# Mutating a nanobody against a four-helix bundle protein

The target was a four-helix bundle protein: MNKSDFIEVLKQRTKQLAIDVIHMYDKIQKTDATRIIGRQLIRSVTSTAANYRATCIARSQKEFFSKISIVVEEADETLFWLEILKEANFASSETIDPLINETLEILKIMSKARKNAGNN

The binder began as this nanobody: EVQLLESGGGLVQPGGSLRLSCAASGFTILVGAMSWVRQAPGKGPEWVSGIIAVFGVTYYADSVKGRFTISRDNSKNTLYLQMNSLRAEDTAVYYCARGPLDSIGDLDGIDYRGQGTLVTVSS

In silico complex, binder last:
Amino acid sequence: MNKSDFIEVLKQRTKQLAIDVIHMYDKIQKTDATRIIGRQLIRSVTSTAANYRATCIARSQKEFFSKISIVVEEADETLFWLEILKEANFASSETIDPLINETLEILKIMSKARKNAGNN
Amino acid sequence: EVQLLESGGGLVQPGGSLRLSCAASGFTILVGAMSWVRQAPGKGPEWVSGIIAVFGVTYYADSVKGRFTISRDNSKNTLYLQMNSLRAEDTAVYYCARGPLDSIGDLDGIDYRGQGTLVTVSS
Repeated sequence: MNKSDFIEVLKQRTKQLAIDVIHMYDKIQKTDATRIIGRQLIRSVTSTAANYRATCIARSQKEFFSKISIVVEEADETLFWLEILKEANFASSETIDPLINETLEILKIMSKARKNAGNN
Repeated sequence: EVQLLESGGGLVQPGGSLRLSCAASGFTILVGAMSWVRQAPGKGPEWVSGIIAVFGVTYYADSVKGRFTISRDNSKNTLYLQMNSLRAEDTAVYYCARGPLDSIGDLDGIDYRGQGTLVTVSS
């Protein structure tokens, strides 16, 4: 049955992004800077996925709006740290651009859902 | 308290149309998954259609695809089912239902449903 495909696909996309970011981080050179950035990045990308799952079981408008707002904030922070890694030349464009692009798509989707929940 | 109040059922000839309404109170239809479920005489319940308003996605069972249209009016907190090209096998009590986003299409995931409105398709 395809009835919940959108919701389950988005759960998988956010989870896979977190996994891909972790794998990317495992392959870059470890310095004091990359360890600090990596800790923040991994925290924000895993939080994006976890809070999206919480959004999916929200039972009130207040709970939904609160959880989706966290997802938007954490996705935006994830994008920021990925951009920092790229611009400081810690990862090649080939490695990091797919992660940046997927993060941006997720951010756009979640931002629209937040706007729709707020137009009540 | 959560209430779902269906209306618009009645007797209609094959090939006819009806529009069902479901007035929701105690929550907003923007949050969660809203569905129409029907139960024909002597049969188990059948999920018909659903909507997840915050993401703008709609779903239809194969048996009604192309004939039924789910919609909502957020200002009235009301869910609709436009039923066209009605057939005898569409005869059922139609229920409005709510559940979590990730359980749309799953009858076991419904946490609220209304009392239903009877649709009879007969010559």

The site was mostly helical. The target offered a hydrophobic patch around Phe6, Ile7, Leu10, Ile109 and Ala113, and a stretch from Cys56 to Phe64 with Arg59 in a loop. The nanobody's CDR2 covered the patch, its CDR1 lay against target Gln61, and its CDR3 met target Cys56 and Arg59.

Residues are numbered sequentially along each chain, with no antibody scheme, and all mutations were in the binder. Each round began from the best design so far, the working design. Every structure and binding effect here was computed, not measured.

## Leu101Tyr/Ile104Asp/Asp111Trp

The first round, Leu101Tyr/Ile104Asp/Asp111Trp, was predicted to destabilize the complex greatly. Leu101 had rested on target Ile7 and Cys56, Ile104 had touched target Ser4, and Asp111 had formed a salt bridge with target Arg59. The variant could not be placed reliably, so its contacts were unknown. Tryptophan cannot supply that salt bridge, and tyrosine may have crowded the leucine's site.

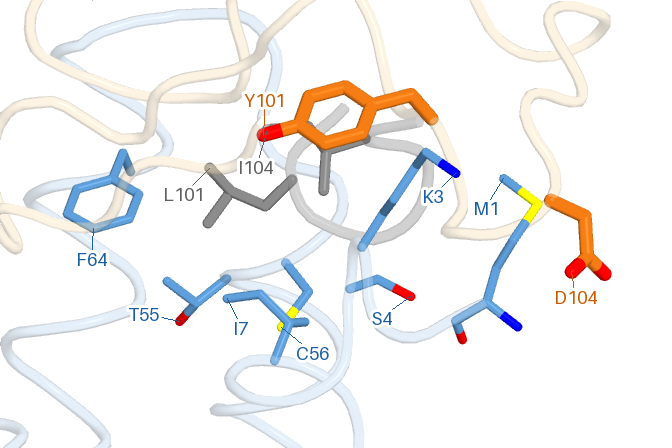
Leu101Tyr and Ile104Asp laid onto the earlier pose near target Ser4, Ile7 and Cys56, with old side chains gray, new ones orange and target residues blue. The close-ups each come from a single predicted structure, whose polar contacts are dashed; some don't hold up in repeat predictions, and the text doesn't count them.

## Tyr59Gln/Ile104His

Predicted stability fell sharply with Tyr59Gln/Ile104His. The original residues had leaned on target Lys3 and Ser4, respectively, and no dependable pose emerged without them. Both replacements offered less nonpolar surface, which may have loosened the hold on the target's N-terminal end.

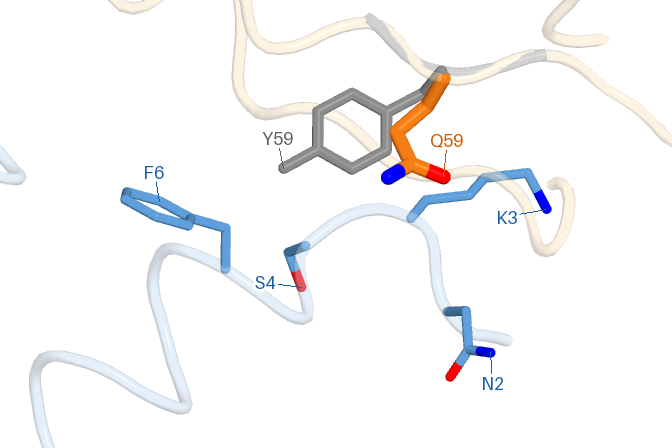
Tyr59Gln overlaid on the earlier pose, beside target Lys3, Ser4 and Phe6.

## Val31Leu/Gly105Asp

Val31Leu/Gly105Asp was predicted to destabilize the complex. In CDR1, leucine kept valine's contacts with target Ser60 and Phe64 but lost Gln61, while the new aspartate hydrogen-bonded to the backbone of target Lys3. The nanobody shifted, however, pulling Pro100 off target Arg59 and breaking the backbone hydrogen bond between Leu101 and target Cys56. Those losses apparently outweighed the gains.

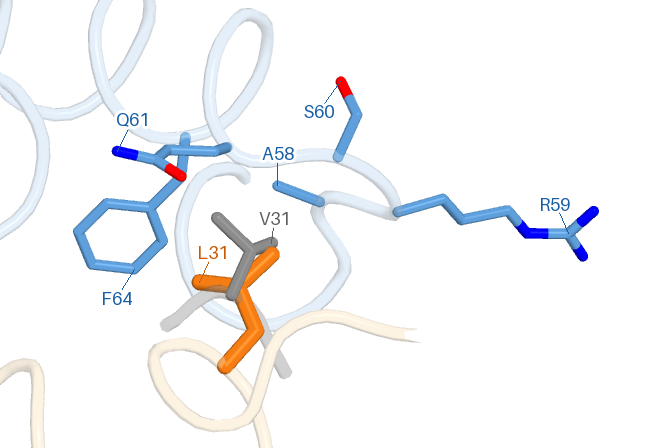
Val31Leu with target Ser60, Gln61 and Phe64.

## Leu30Ile/Val31Thr

The CDR1 pair Leu30Ile/Val31Thr was predicted to stabilize the complex and entered the working design. Leu30 had only grazed target Asn116, whereas isoleucine settled against it. Threonine, branched and sized like valine, kept target Gln61 and Phe64 and traded Ser60 for Ala117. Elsewhere, binder Phe55, Pro100 and Leu101 reached target Tyr52, Ile57 and Phe64, respectively. This suggested a snugger overall fit, though neither mutation could be credited alone.

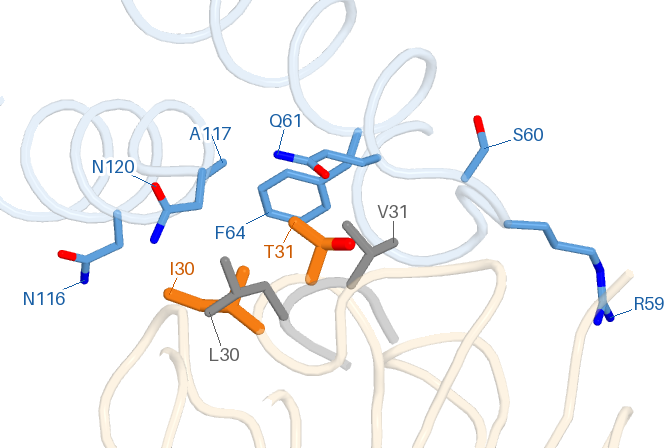
Leu30Ile and Val31Thr among target Gln61, Phe64, Asn116 and Ala117.

## Tyr59Thr/Leu101Asn

With Tyr59Thr/Leu101Asn, the modelled complex became less stable. The short threonine lost tyrosine's contact with target Lys3. Asn101 preserved the backbone bond to target Cys56 but gave up target Ile7 and Phe64, hydrophobic neighbours that probably suited leucine better than a polar amide.

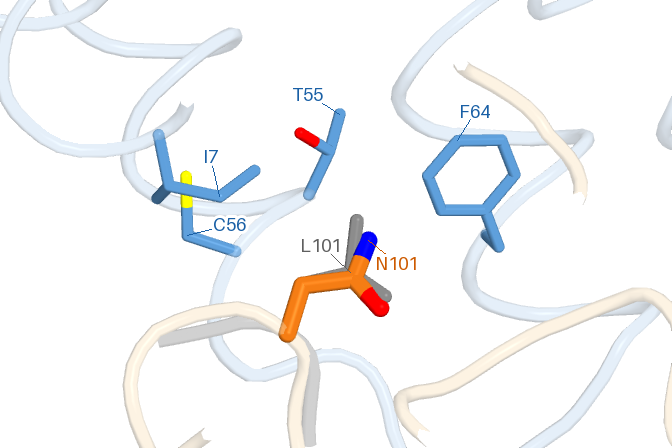
Leu101Asn with target Ile7, Cys56 and Phe64.

## Val54Met/Pro100Glu

Val54Met/Pro100Glu brought a large predicted destabilization. In CDR2, Val54 had nestled against target Phe64, Ala113 and Asn116, with a backbone hydrogen bond to the last. Pro100 had lain on target Ile57 and Arg59. Without a trustworthy new pose, the cause stayed uncertain, but methionine may have been too long for the valine's space.

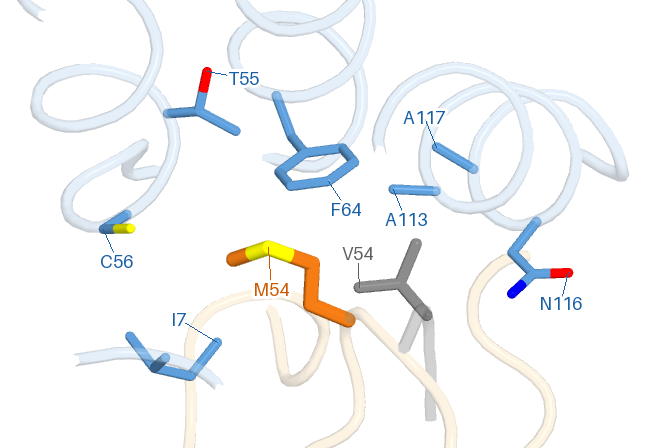
Val54Met with target Phe64, Ala113 and Asn116.

## Ile30Gln/Thr31Asn/Phe55Leu

Next, Ile30Gln/Thr31Asn/Phe55Leu was predicted to destabilize the complex severely. The ring of Phe55 had spanned target Phe6, Ile7, Leu10, Tyr52, Ile109 and Ala113, a surface that leucine would probably cover less fully. The two amides also replaced branched residues that had fitted against target Asn116 and Phe64. The variant had no reliable pose to help separate these effects.

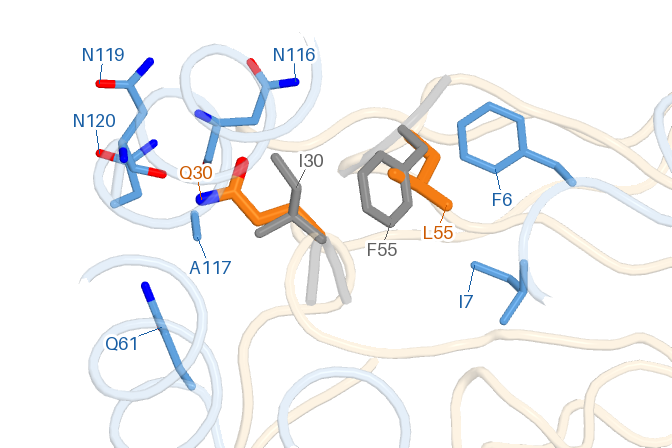
Phe55Leu and Ile30Gln laid onto the earlier pose, with target Phe6, Ile7 and Asn116.

## Thr31Leu/Asp102Ser/Gly109Asp

The computed complex was far less stable after Thr31Leu/Asp102Ser/Gly109Asp. Asp102 had made a salt bridge with target Lys11 and a backbone bond with target Cys56, and serine kept neither. Leu31 lost target Ala117, and position 109 still had no steady partner. As in the earlier round with leucine at 31, Pro100 left target Arg59 and Leu101 lost its backbone bond, hinting that bulk in that CDR1 position disturbed CDR3.

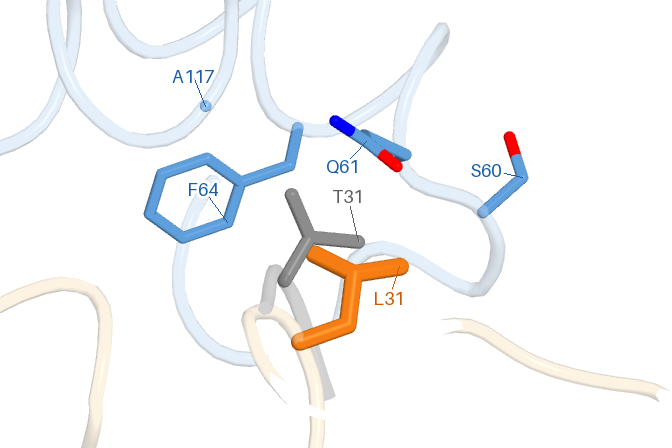
Thr31Leu with target Gln61, Phe64 and Ala117.

## Thr28Leu/Asp102Gly

Thr28Leu/Asp102Gly was also predicted to be strongly destabilizing. Leu28 touched target Gln61 and Asn120 but lacked the threonine's hydrogen bond to Gln61. Gly102 retained the backbone bond to target Cys56, yet had no charge to offer target Lys11. Losing two polar interactions plausibly mattered, as may Phe55's separation from target Tyr52.

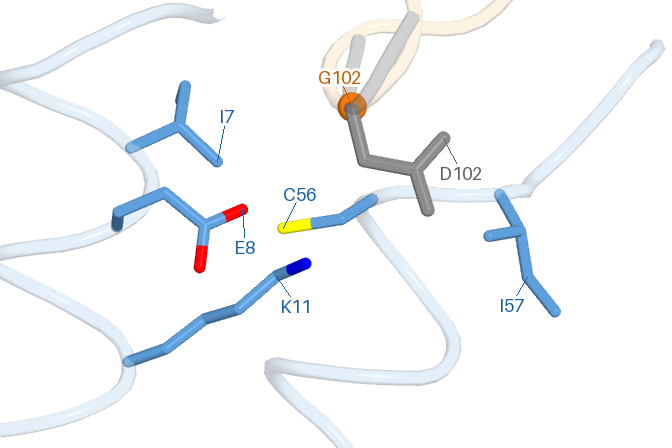
Asp102Gly with target Glu8, Lys11 and Cys56.

## Tyr59His/Pro100Leu/Asp111Ser

A steep drop in predicted stability followed Tyr59His/Pro100Leu/Asp111Ser. Position 59 moved from target Lys3 to Ser4, and Leu100 kept proline's partners, target Ile57 and Arg59. The clearest loss was at 111, where neutral serine neither touched target Arg59 nor paired with its charge. That was a likely contributor, though it was not tested alone.

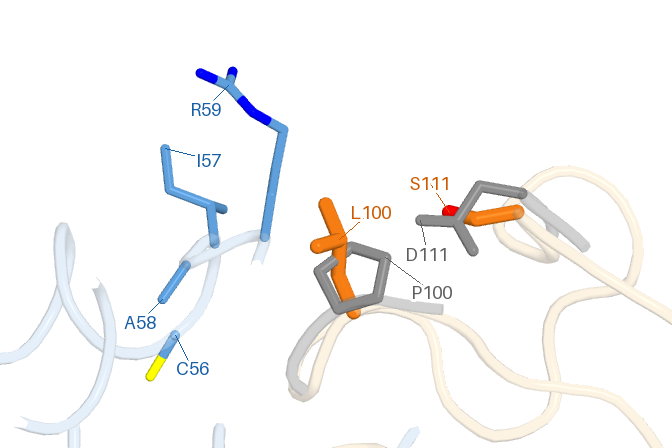
Pro100Leu and Asp111Ser with target Ile57 and Arg59.

## Phe55Ile/Asp102Trp

Phe55Ile/Asp102Trp was predicted to destabilize the complex by a wide margin. It took the aromatic ring off the target's hydrophobic patch and put a bulky, uncharged residue where aspartate had paired with target Lys11. Either change could have been costly, and no convincing pose was found.

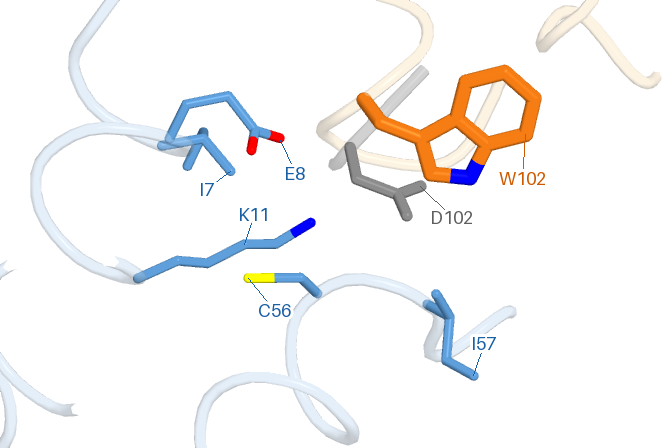
Asp102Trp overlaid on the earlier pose, near target Ile7, Lys11 and Cys56.

## Gly32Phe

The single mutation Gly32Phe was predicted to stabilize the complex and was carried forward. Glycine had made no lasting contact from this CDR1 position, whereas phenylalanine lay against target Arg59 and Ser60. Here the gain belonged to one mutation. A flat ring can rest along an arginine side chain, and this one probably covered loop surface that had gone unused.

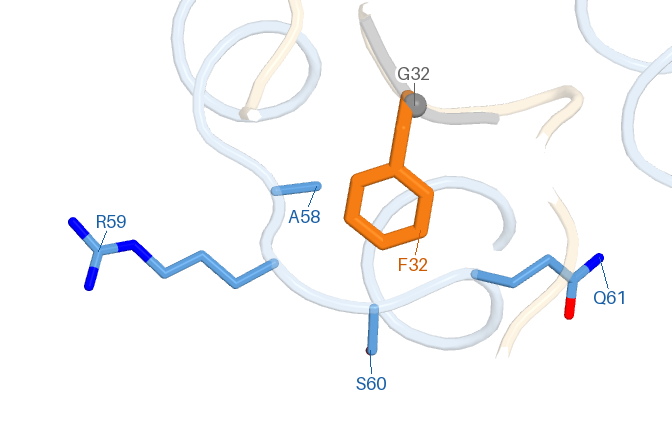
Gly32Phe with target Arg59 and Ser60.

## Phe55Glu/Arg98Asn

Phe55Glu/Arg98Asn left the modelled complex much less stable. Arg98 had only brushed target Arg59, while Phe55 had been surrounded by hydrophobic target residues. Burying a carboxylate there would cost it its water, making Phe55Glu the likelier cause, although the variant could not be positioned with confidence.

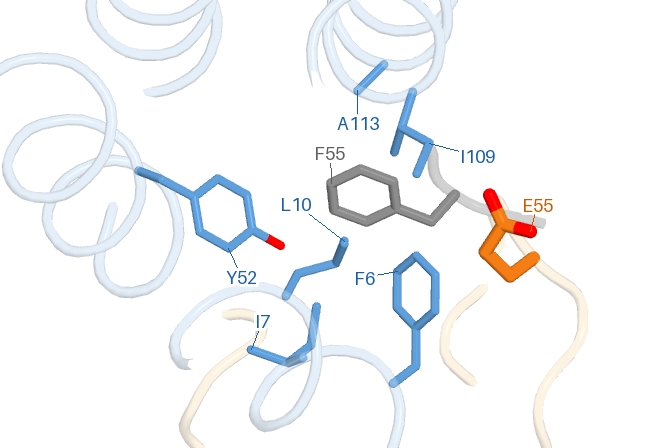
Phe55Glu among target Phe6, Ile7, Leu10, Tyr52 and Ile109.

## Thr28Asn/Phe32Gly/Ile104Val

For Thr28Asn/Phe32Gly/Ile104Val, the prediction was a large destabilization. Positions 28 and 104 only skimmed the target before and after. Returning to glycine at 32 removed the contacts with target Arg59 and Ser60, and a new hydrogen bond from binder Arg98 to that arginine's backbone evidently did not compensate.

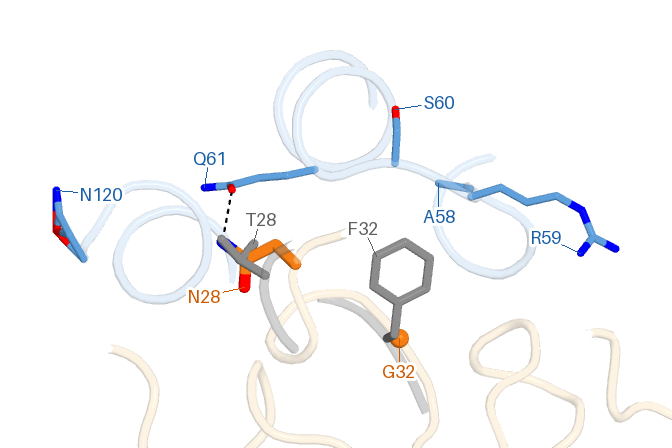
Thr28Asn and Phe32Gly with target Arg59, Ser60 and Gln61.

## Thr28Asn/Ile30Leu/Phe32Gly

Thr28Asn/Ile30Leu/Phe32Gly was predicted to destabilize the complex, though less than the preceding round. The ring's contacts vanished again, while Leu30 stayed on target Asn116. This time Asn28 lay against target Gln61 and Asn120 and made a backbone hydrogen bond to Gln61, which may have softened the loss.

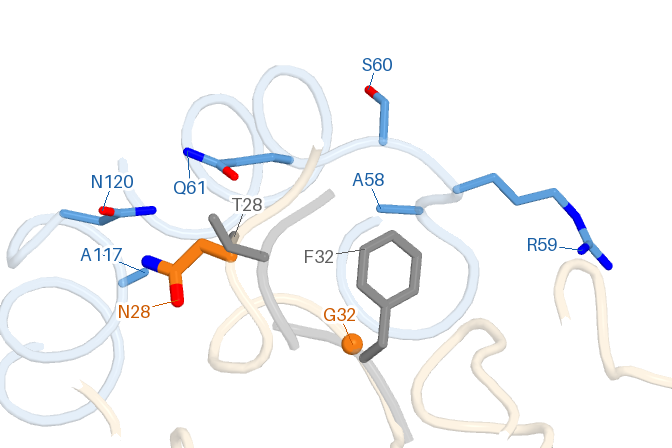
Thr28Asn and Phe32Gly with target Arg59, Gln61 and Asn120.

## Thr31Val/Pro100Asn/Asp108Glu

Predicted stability was essentially unchanged by Thr31Val/Pro100Asn/Asp108Glu, so the working design stood. Val31 added target Gln61, Asn100 kept target Ile57, and position 108 had no steady contact either way. Meanwhile, Phe32 lost target Ser60 and Asp102 lost target Cys56. The gains and losses appeared to cancel.

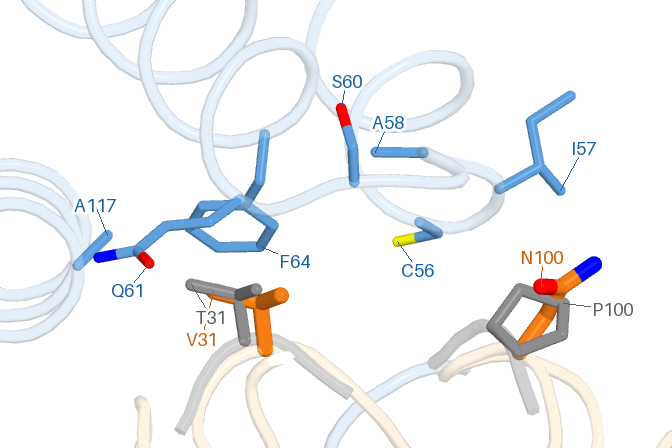
Thr31Val and Pro100Asn with target Ile57, Gln61 and Phe64.

## Thr31Val/Gly56Glu/Pro100Thr

Thr31Val/Gly56Glu/Pro100Thr was predicted to stabilize the complex, and all three mutations were kept. Where glycine had made no steady contact, Glu56 reached from CDR2 to form a salt bridge with target Lys112 and a hydrogen bond with target Asn116. Val31 again added target Gln61, and Thr100 touched target Arg59 as well as Ile57, although Asp102 lost its salt bridge to target Lys11. Because Thr31Val had also appeared in the neutral round, Glu56 and Thr100 were the more plausible sources of the gain.

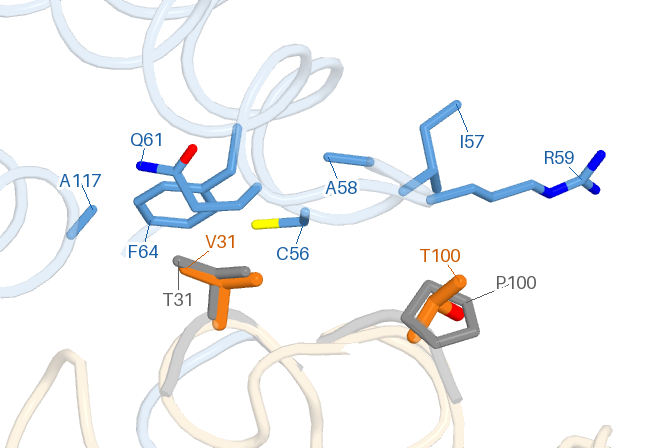
Thr31Val and Pro100Thr with target Ile57, Arg59, Gln61 and Phe64.

## Leu30Ile/Gly32Phe/Gly56Glu/Pro100Thr together

That round produced the best design overall, with a confidently modelled interface and a complex predicted to be far more stable than at the start. Position 31 had returned to valine, leaving four net mutations.

The final sequence was: EVQLLESGGGLVQPGGSLRLSCAASGFTIIVFAMSWVRQAPGKGPEWVSGIIAVFEVTYYADSVKGRFTISRDNSKNTLYLQMNSLRAEDTAVYYCARGTLDSIGDLDGIDYRGQGTLVTVSS

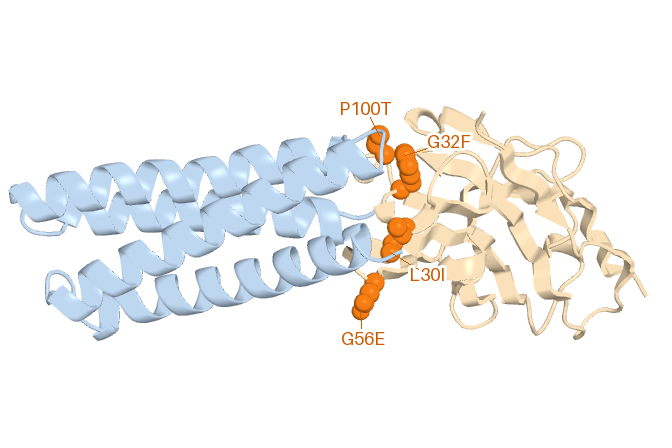
The final complex, with the target pale blue, the binder pale orange and side chains that differ from the start as orange spheres.

## What the target wanted from a binder

The predictions favored a hydrophobic centre: aromatic Phe55 on the patch around target Ile7, compact Val54 beside target Phe64, and Leu101 touching both of those target residues. Backbone bonds from binder positions 101 and 102 to target Cys56 held CDR3 alongside. In CDR1, they favored isoleucine at 30, a small branched valine or threonine at 31, and phenylalanine at 32 against target Arg59, the only gain isolated by a single mutation.

Around that centre, the better designs placed acids near target bases: Glu56 by Lys112, Asp102 by Lys11 and Asp111 by Arg59, though only the first salt bridge remained in the final model. Position 100 accommodated proline, asparagine or threonine against target Ile57.

The predictions argued against replacing Phe55, lengthening residues 31 or 54, making 101 polar, removing the ring at 32, or giving up Tyr59, Asp102 or Asp111. Most of these cautions came from combined mutations, so the cost of each alone remained an inference.